The target is a DUF1857-domain-containing protein from the fungal family Aspergillaceae, and the sequence used here may be a single domain of it. Its binding site combines helical surface with neighboring loops, and the binder is a nanobody (VHH).

Target sequence: MTQSYTTSTSLCSSTPTMLTLNIAYTEPVNNSSDPSIPVLTQEQVWNGLKLKARHPQDFIPSLDDSRILEERDDGTYIVREAHVAANLHESPMAGKWVREECQLHAPVRTYFTLPGGSVVENIVSIGHDQNLYLTFTYDWKLADIEPGTSEAEKAKDEHMRIAISSVQGTIRALRRMAEEGTL

Starting nanobody: QVQLQESGGGLVQAGGSLRLSCAVSGSSFDFALMGWYRQAPGKQREFVASITDFGFEIYRDSVKGRFTISRDNAKNTVYLQMNSLKPEDTAVYYCNARPFFSRKRKKRGDYWGQGTQVTVSS

Structure prediction before any mutation:
Amino acid sequence: MTQSYTTSTSLCSSTPTMLTLNIAYTEPVNNSSDPSIPVLTQEQVWNGLKLKARHPQDFIPSLDDSRILEERDDGTYIVREAHVAANLHESPMAGKWVREECQLHAPVRTYFTLPGGSVVENIVSIGHDQNLYLTFTYDWKLADIEPGTSEAEKAKDEHMRIAISSVQGTIRALRRMAEEGTL
Amino acid sequence: QVQLQESGGGLVQAGGSLRLSCAVSGSSFDFALMGWYRQAPGKQREFVASITDFGFEIYRDSVKGRFTISRDNAKNTVYLQMNSLKPEDTAVYYCNARPFFSRKRKKRGDYWGQGTQVTVSS
């Protein structure tokens, strides 16, 4: 953490050790081979992503509350907090509020800036086969992890598991909301 | 009404194993999250493990590698397999179920079982 004249400034790379980890994961939204699963439109998926930005506990089981702190640009920029359920995870954030800045780019993506500078995007797109796909991307800033170590590889594996789970869980939540008529 | 019934607790020597069960009645086995919590005398209830409706498992660090959560939808039951038990694992273990959120409801509440005692002797 040292600024120094003696380097052209130095330098400082005196910042703490940090792993930057870029992950993306995609799933098809619809499965037309199973008639028990509702078919979602892009508008329905987008409405769900807007709801996720404003009410993340509807999609993320480890959250139990949320609140809007700031809203601008006709609702396309929001600052929100989400409450991590106490005792649900062994996490330093358990029982605390996490602040996120959210930008909504209708009808295709939401963009989240997290504490510490990490970025998450939720993207709905049309593929070559004309099907809808849901992609989450992550630019994680993980403090105190040295790149190129076994700890870095474990973090990559764990965050990939979380990414897969998050996409799958969001799609399942969207399907349930569509069945309830709330999208 | 949804009811959660735990079983499988008991007394076991350190290093031993127990398997807890939580049977769900009064609703289809369709919860966003099912899990296990524990409470030792004089301490706060703490998270042990959870599993989502699509099978994603989350563990407290101190039990990771020793405990395994699973669910059997045909039997409406969630399990906690506890291996390599330590005296520090002594507690009442509670089953928890978190329903899916619905915008037609004001707020979801969790369901809790009555608890089952696990005692690990040295």
């Amino acid at each position: 953490m040292t600024q120094s004249y003696t380097t052209s400034t130095s330098l400082c790379s005196s910042t703490p050790t940090m792993l930057t980890l870029n992950i993306a994961y995609t799933e098809p939204v619809n499965n037309s081979s199973d008639p028990s699963i509702p078919v979602l439109t892009q508008e329905q998926v987008w409405n769900g992503l807007k709801l996720k930005a404003r009410h993340p506990q509807d999609f993320i089981p480890s959250l139990d509350d949320s609140r809007i702190l700031e809203e601008r640009d006709d609702g396309t920029y929001i600052v929100r907090e989400a409450h991590v359920a106490a005792n649900l995870h062994e996490s330093p954030m358990a029982g605390k509020w996490v602040r996120e800045e959210c930008q909504l780019h209708a009808p295709v993506r939401t963009y989240f800036t997290l504490p510490g500078g990490s970025v998450v995007e939720n993207i709905v797109s049309i593929g070559h086969d004309q099907n809808l796909y849901l992609t989450f991307t992550y630019d994680w800033k993980l403090a105190d992890i040295e790149p190129g170590t076994s700890e870095a590889e474990k973090a990559k594996d764990e965050h990939m598991r979380i990414a897969i789970s998050s996409v799958q869980g969001t799609i399942r939540a969207l399907r349930r909301m569509a069945e309830e008529g709330t999208l | 009404q949804v009811q959660l019934q735990e079983s499988g607790g008991g007394l076991v020597q350190a290093g031993g194993s127990l398997r807890l069960s939580c049977a769900v009645s009064g609703s289809s086995f369709d919860f966003a999250l099912m899990g296990w919590y524990r409470q030792a005398p004089g301490k706060q209830r703490e998270f042990v493990a959870s599993i989502t409706d699509f099978g994603f498992e989350i563990y407290r660090d101190s039990v990771k590698g020793r405990f395994t959560i699973s669910r059997d939808n045909a039997k409406n039951t969630v399990y906690l397999q506890m291996n390599s038990l330590k005296p520090e694992d002594t507690a009442v273990y509670y089953c928890n179920a978190r329903p899916f959120f619905s915008r037609k409801r004001k707020k979801r509440g969790d369901y809790w079982g009555q608890g089952t005692q696990v005692t690990v002797s040295s």

All structures and binding outcomes here are computer predictions, not measurements. Residues are numbered sequentially along each chain, without an antibody numbering scheme.

At the start, the nanobody's CDR2 loop lies along the target's helical stretch from Arg161 to Arg172. CDR3 reaches target Asp58 and Arg176, and the framework meets the target loop from Asn87 to Glu90. Each trial modifies the current lead, initially this design, and is judged against it.

Trial 1 makes R108H in CDR3, and predicted binding is essentially unchanged. Binder Arg108 only grazes target Gln57, and histidine finds no lasting partner. A salt bridge between binder Asp30 and target Arg176 also disappears, at no evident cost. The substitution is not kept.

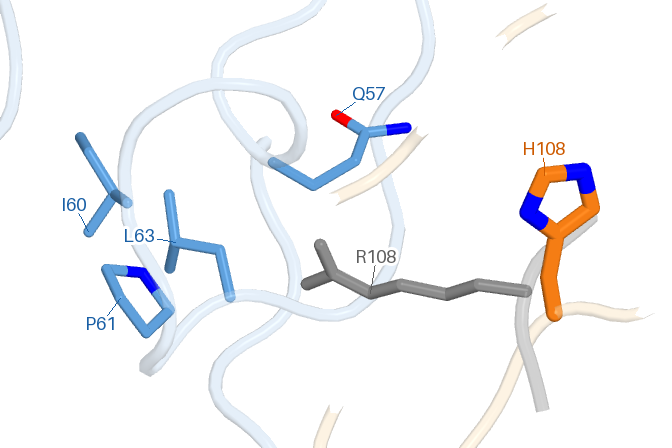
R108H near target Gln57, Ile60, Pro61 and Leu63, with the old side chain gray, the new one orange and target residues blue. These views use one predicted model apiece and draw its polar contacts as dashes; the text goes by what most predictions agree on, which may be fewer bonds.

In trial 2, the CDR3 substitution F100S is disfavored by the calculation. Binder Phe100 rests against target Arg176, whereas the serine variant cannot be placed reliably on the target. An aromatic ring can lie against arginine's flat, charged end, and serine probably offers too little surface to replace it.

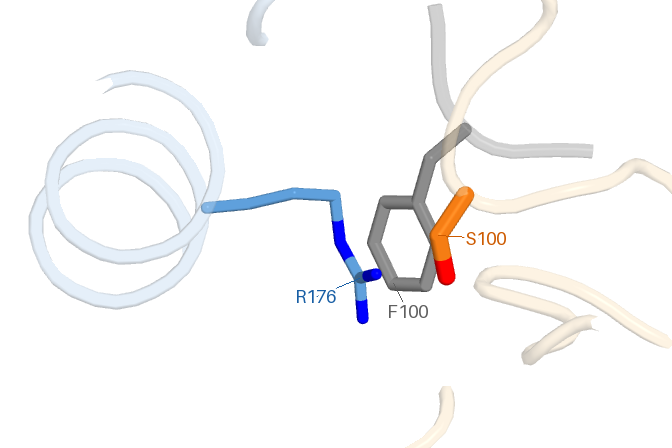
F100S laid onto the earlier design's pose, beside target Arg176.

Trial 3 introduces R108L, which leaves predicted binding about where it was. Leucine gives up the glancing contact with target Gln57 and forms no steady replacement. The positive charge at this position seems dispensable in the current lead, which stays as it is.

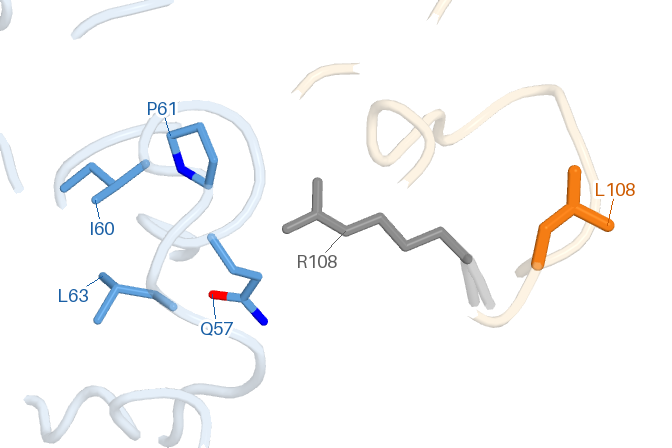
R108L with target Gln57, Ile60, Pro61 and Leu63.

Trial 4, F56D in CDR2, is predicted to destabilize the complex. Binder Phe56 sits against target Arg161, Ile162 and Ser165, and the variant has no well-defined binding geometry. Although aspartate could in principle pair with the arginine, it is likely a poor cover for the nonpolar isoleucine.

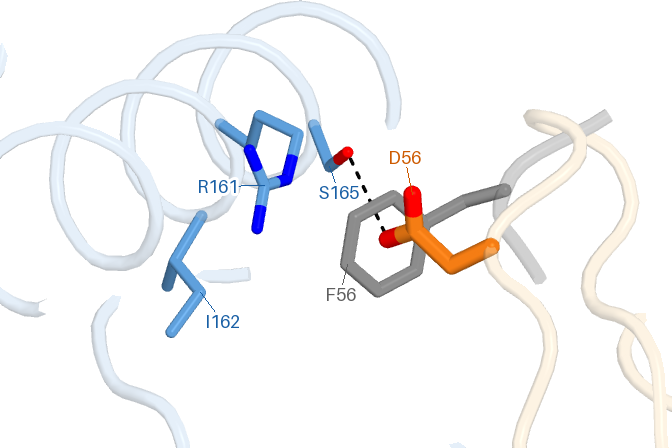
F56D with target Arg161, Ile162 and Ser165.

Trial 5 places D30S in CDR1, and the calculation is indifferent to it. The salt bridge to target Arg176 dwindles to a faint touch from serine, suggesting that this charge pair adds little, as is common when water competes for both partners. The current lead retains Asp30.

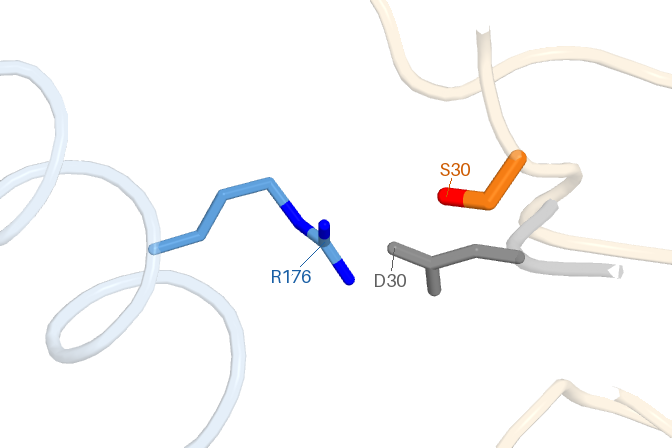
D30S beside target Arg176.

With F100M in trial 6, predicted binding is weaker. The ring's contact with target Arg176 gives way to an uncertain placement of the binder. Methionine is large and nonpolar but flexible, so hydrophobicity alone appears insufficient here.

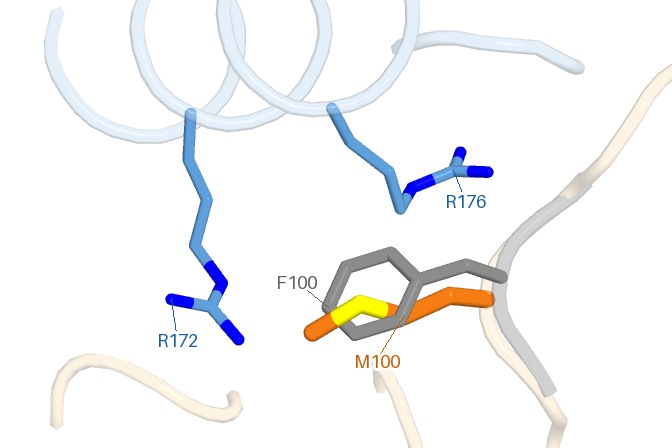
F100M with target Arg172 and Arg176.

Trial 7 combines D53K in CDR2 with R108Y, and the calculation disfavors the pair. Binder Asp53 forms a salt bridge with target Arg172, while binder Arg108 merely brushes target Gln57; the variant's contacts are unresolved. Repulsion between lysine and the target arginine is a plausible cause, though neither substitution is tested alone.

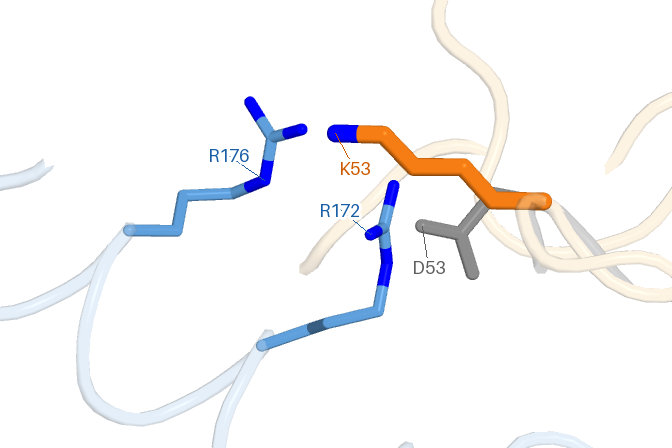
D53K laid onto the earlier design's pose, with target Arg172 and Arg176.

Trial 8 makes F54L in CDR2 and gives weaker predicted binding. Binder Phe54 covers target Ser165, Gln168, Gly169 and Arg172. Leucine may fit this patch of helix less well, but no dependable arrangement emerges to show how.

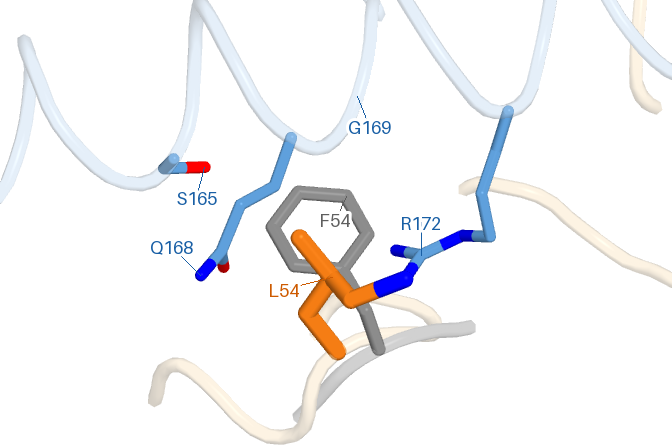
F54L with target Ser165, Gln168, Gly169 and Arg172.

In trial 9, F56Y is predicted to destabilize the complex. Tyrosine adds only a hydroxyl to the ring that meets target Arg161, Ile162 and Ser165, yet the binder no longer settles into a clear position. The site may lack room or a hydrogen-bond partner for that group.

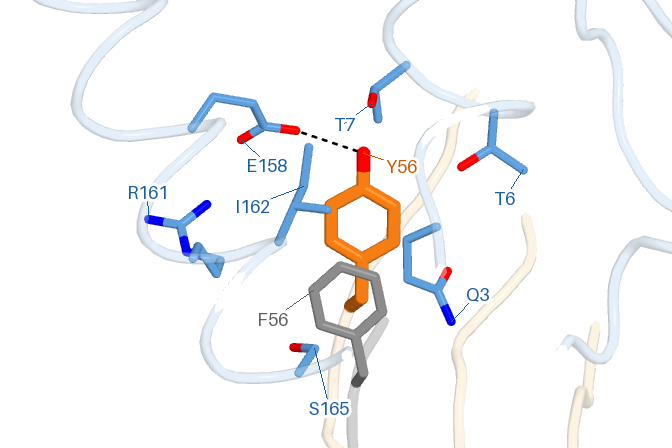
F56Y with nearby target residues, including Glu158, Arg161, Ile162 and Ser165.

Trial 10 pairs F56H with F101L in CDR3, and predicted binding weakens. The ring facing target Ile162 becomes smaller and more polar, and the ring against target Asp58 is removed. With two changes and no trustworthy structure, the loss cannot be assigned to either.

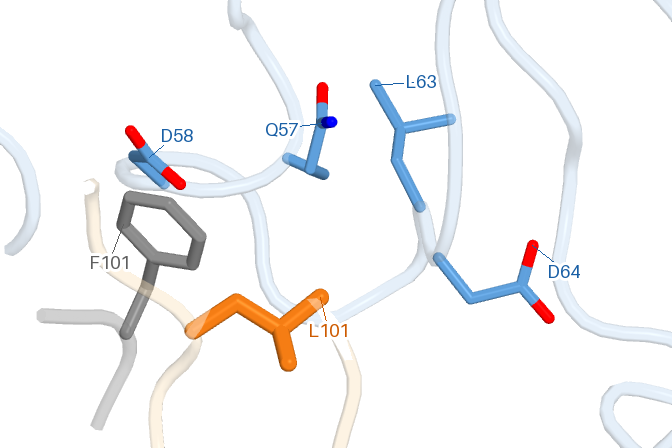
F101L with target Gln57, Asp58, Leu63 and Asp64.

Trial 11 joins D30S and F56Y, a combination the calculation disfavors. It alters the partners of target Arg176 and Ile162 and leaves the binding geometry in doubt. Since D30S alone is neutral and F56Y alone is disfavored, tyrosine is the likelier cause.

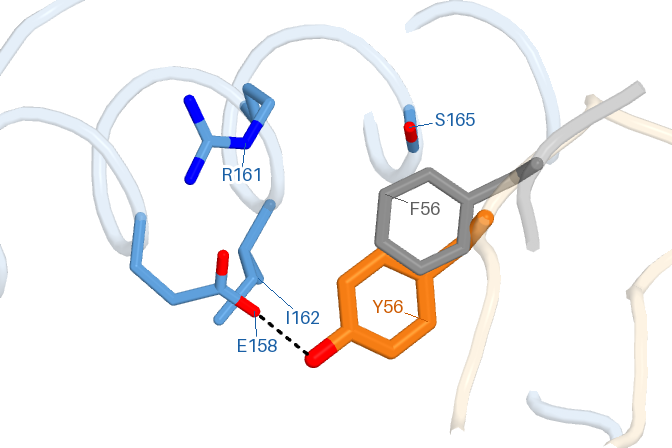
F56Y with target Glu158, Arg161, Ile162 and Ser165.

In trial 12, D53E weakens predicted binding. Glutamate preserves the charge that pairs with target Arg172, but the variant has no reliable placement. Its extra methylene may misalign the carboxylate, which would mean that reach matters as well as charge.

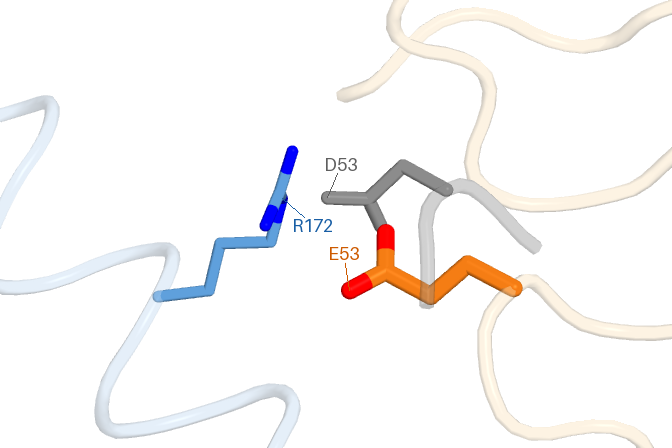
D53E beside target Arg172.

Trial 13 makes the adjacent CDR2 substitutions F56L and E57P, together predicted to destabilize the complex. In the current lead, Phe56 lies on the target helix and Glu57 makes a backbone hydrogen bond to target Arg161. Leucine removes the ring, while proline lacks an amide hydrogen and constrains the backbone. Either could matter, and the variant's structure is too uncertain to distinguish them.

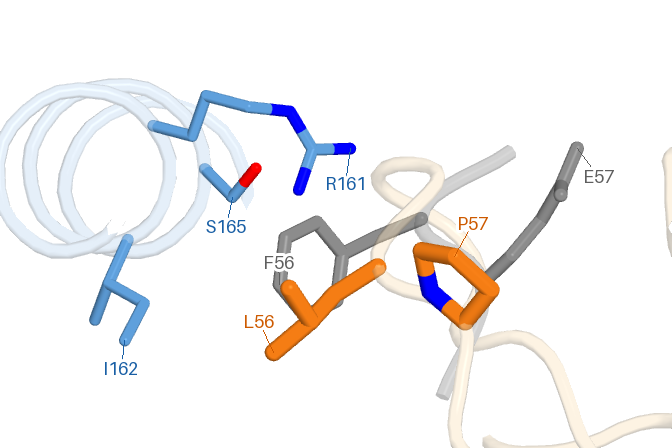
F56L and E57P with target Arg161, Ile162 and Ser165.

Trial 14 combines F54V and F101W, and predicted binding is stronger. Valine keeps contact with target Ser165, Gln168 and Arg172 but not Gly169. The larger tryptophan retains target Asp58 and extends to Gln57, while binder Asp30 loses its salt bridge to target Arg176. Broader coverage by tryptophan or a compact fit by valine could explain the gain, but neither is isolated. Both are carried forward into the current lead.

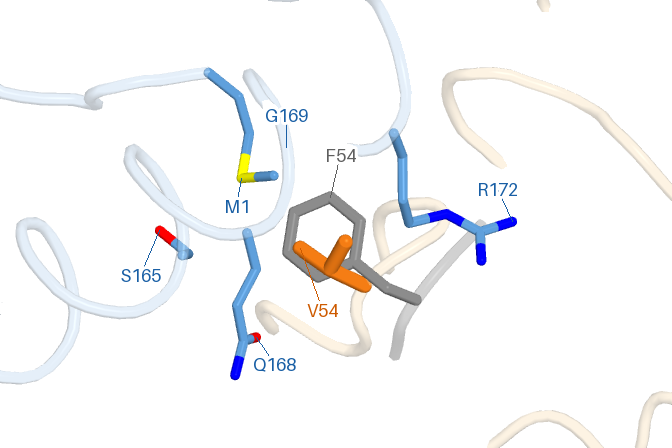
F54V with nearby target residues, including Ser165, Gln168, Gly169 and Arg172.

With F100L in trial 15, predicted binding is far weaker. The ring against target Arg176 is gone, and the binder's position becomes ill-defined. Like serine and methionine, leucine has no aromatic face, which strengthens the inference that this arginine favors one.

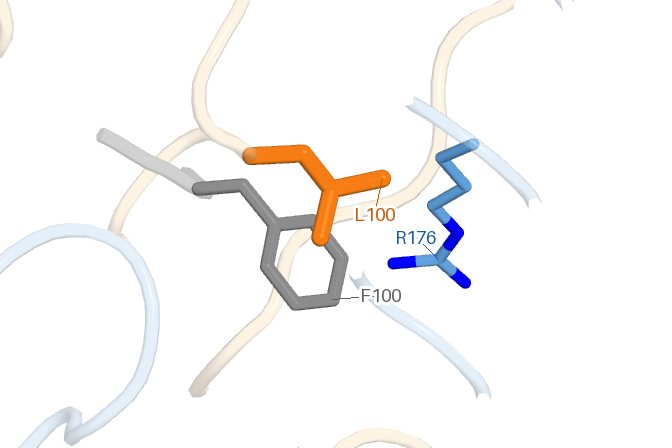
F100L beside target Arg176.

Trial 16, R105L in CDR3, is favored by the calculation. Neither arginine nor leucine touches the target consistently, so the contacts do not explain the gain. Leu105 joins Val54 and Trp101 in the current lead.

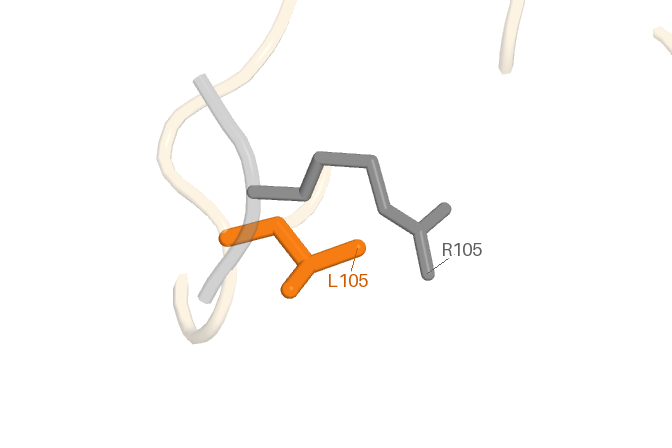
R105L, with no target residue close enough to be drawn.

In trial 17, the CDR2 substitution I58Y is disfavored by the calculation. Binder Ile58 only skims target His89, whereas tyrosine presses against it. More contact is therefore no guarantee of improvement, and the source of the penalty is not apparent. Isoleucine stays.

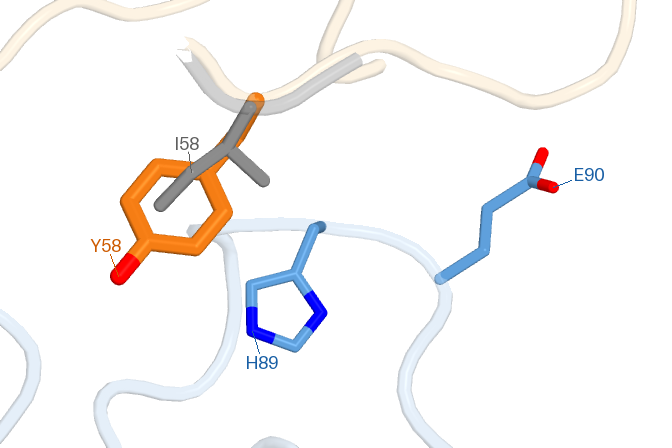
I58Y with target His89 and Glu90.

Trial 18 makes F100H, which is predicted to stabilize the complex. Histidine preserves the packing against target Arg176 and adds a hydrogen bond to it, so it probably suits the site by offering a flat ring and an acceptor nitrogen together. Elsewhere, binder Asp53, Val54 and Ile58 gain packing against target Arg172, Gly169 and His89, respectively, while binder Leu33 leaves target Pro61. The substitution is kept.

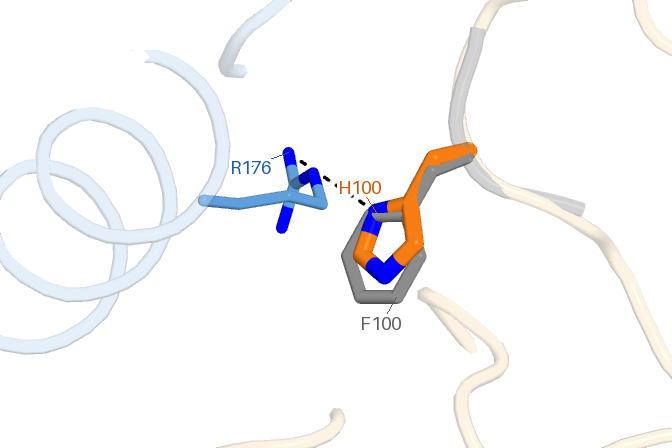
F100H beside target Arg176.

The best design overall carries F54V, F100H, F101W and R105L. Its predicted binding is far stronger than that of the starting nanobody, and its interface is modelled with confidence.

Final nanobody: QVQLQESGGGLVQAGGSLRLSCAVSGSSFDFALMGWYRQAPGKQREFVASITDVGFEIYRDSVKGRFTISRDNAKNTVYLQMNSLKPEDTAVYYCNARPHWSRKLKKRGDYWGQGTQVTVSS

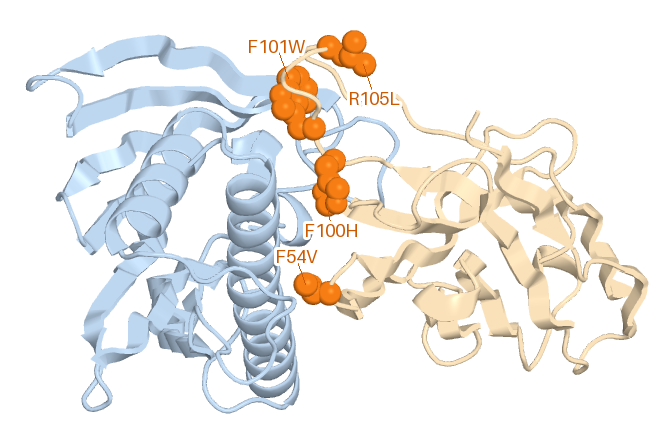
The whole final complex, with the target pale blue, the binder pale orange and the side chains that differ from the start as orange spheres.

Against this target, the predictions favor closely fitted side chains along the helical surface. Binder position 100 prefers an aromatic ring against target Arg176, with histidine the best tried. Position 56 prefers phenylalanine over target Arg161, Ile162 and Ser165, and position 53 prefers the short, acidic aspartate opposite target Arg172. Binder Val54 and Trp101 are favored as a pair, and Leu105 helps for no visible reason.

In the final model, binder Tyr37, Phe47 and Arg60 hold the target loop from Asn87 to Glu90, and binder Arg98 bonds to the backbone of target Pro61, though none of these is varied. Binder positions 30 and 108 tolerate the single changes tried in the starting design. That freedom may not persist for Arg108, which ends up hydrogen-bonded to the backbone of target Gln57, Ile60 and Leu63.

The predictions argue against nonaromatic residues at binder position 100, added polarity at 56, a longer acid at 53, leucine at 54 and tyrosine at 58. Lysine at 53 and proline at 57 are also suspect, although each appears only alongside another substitution.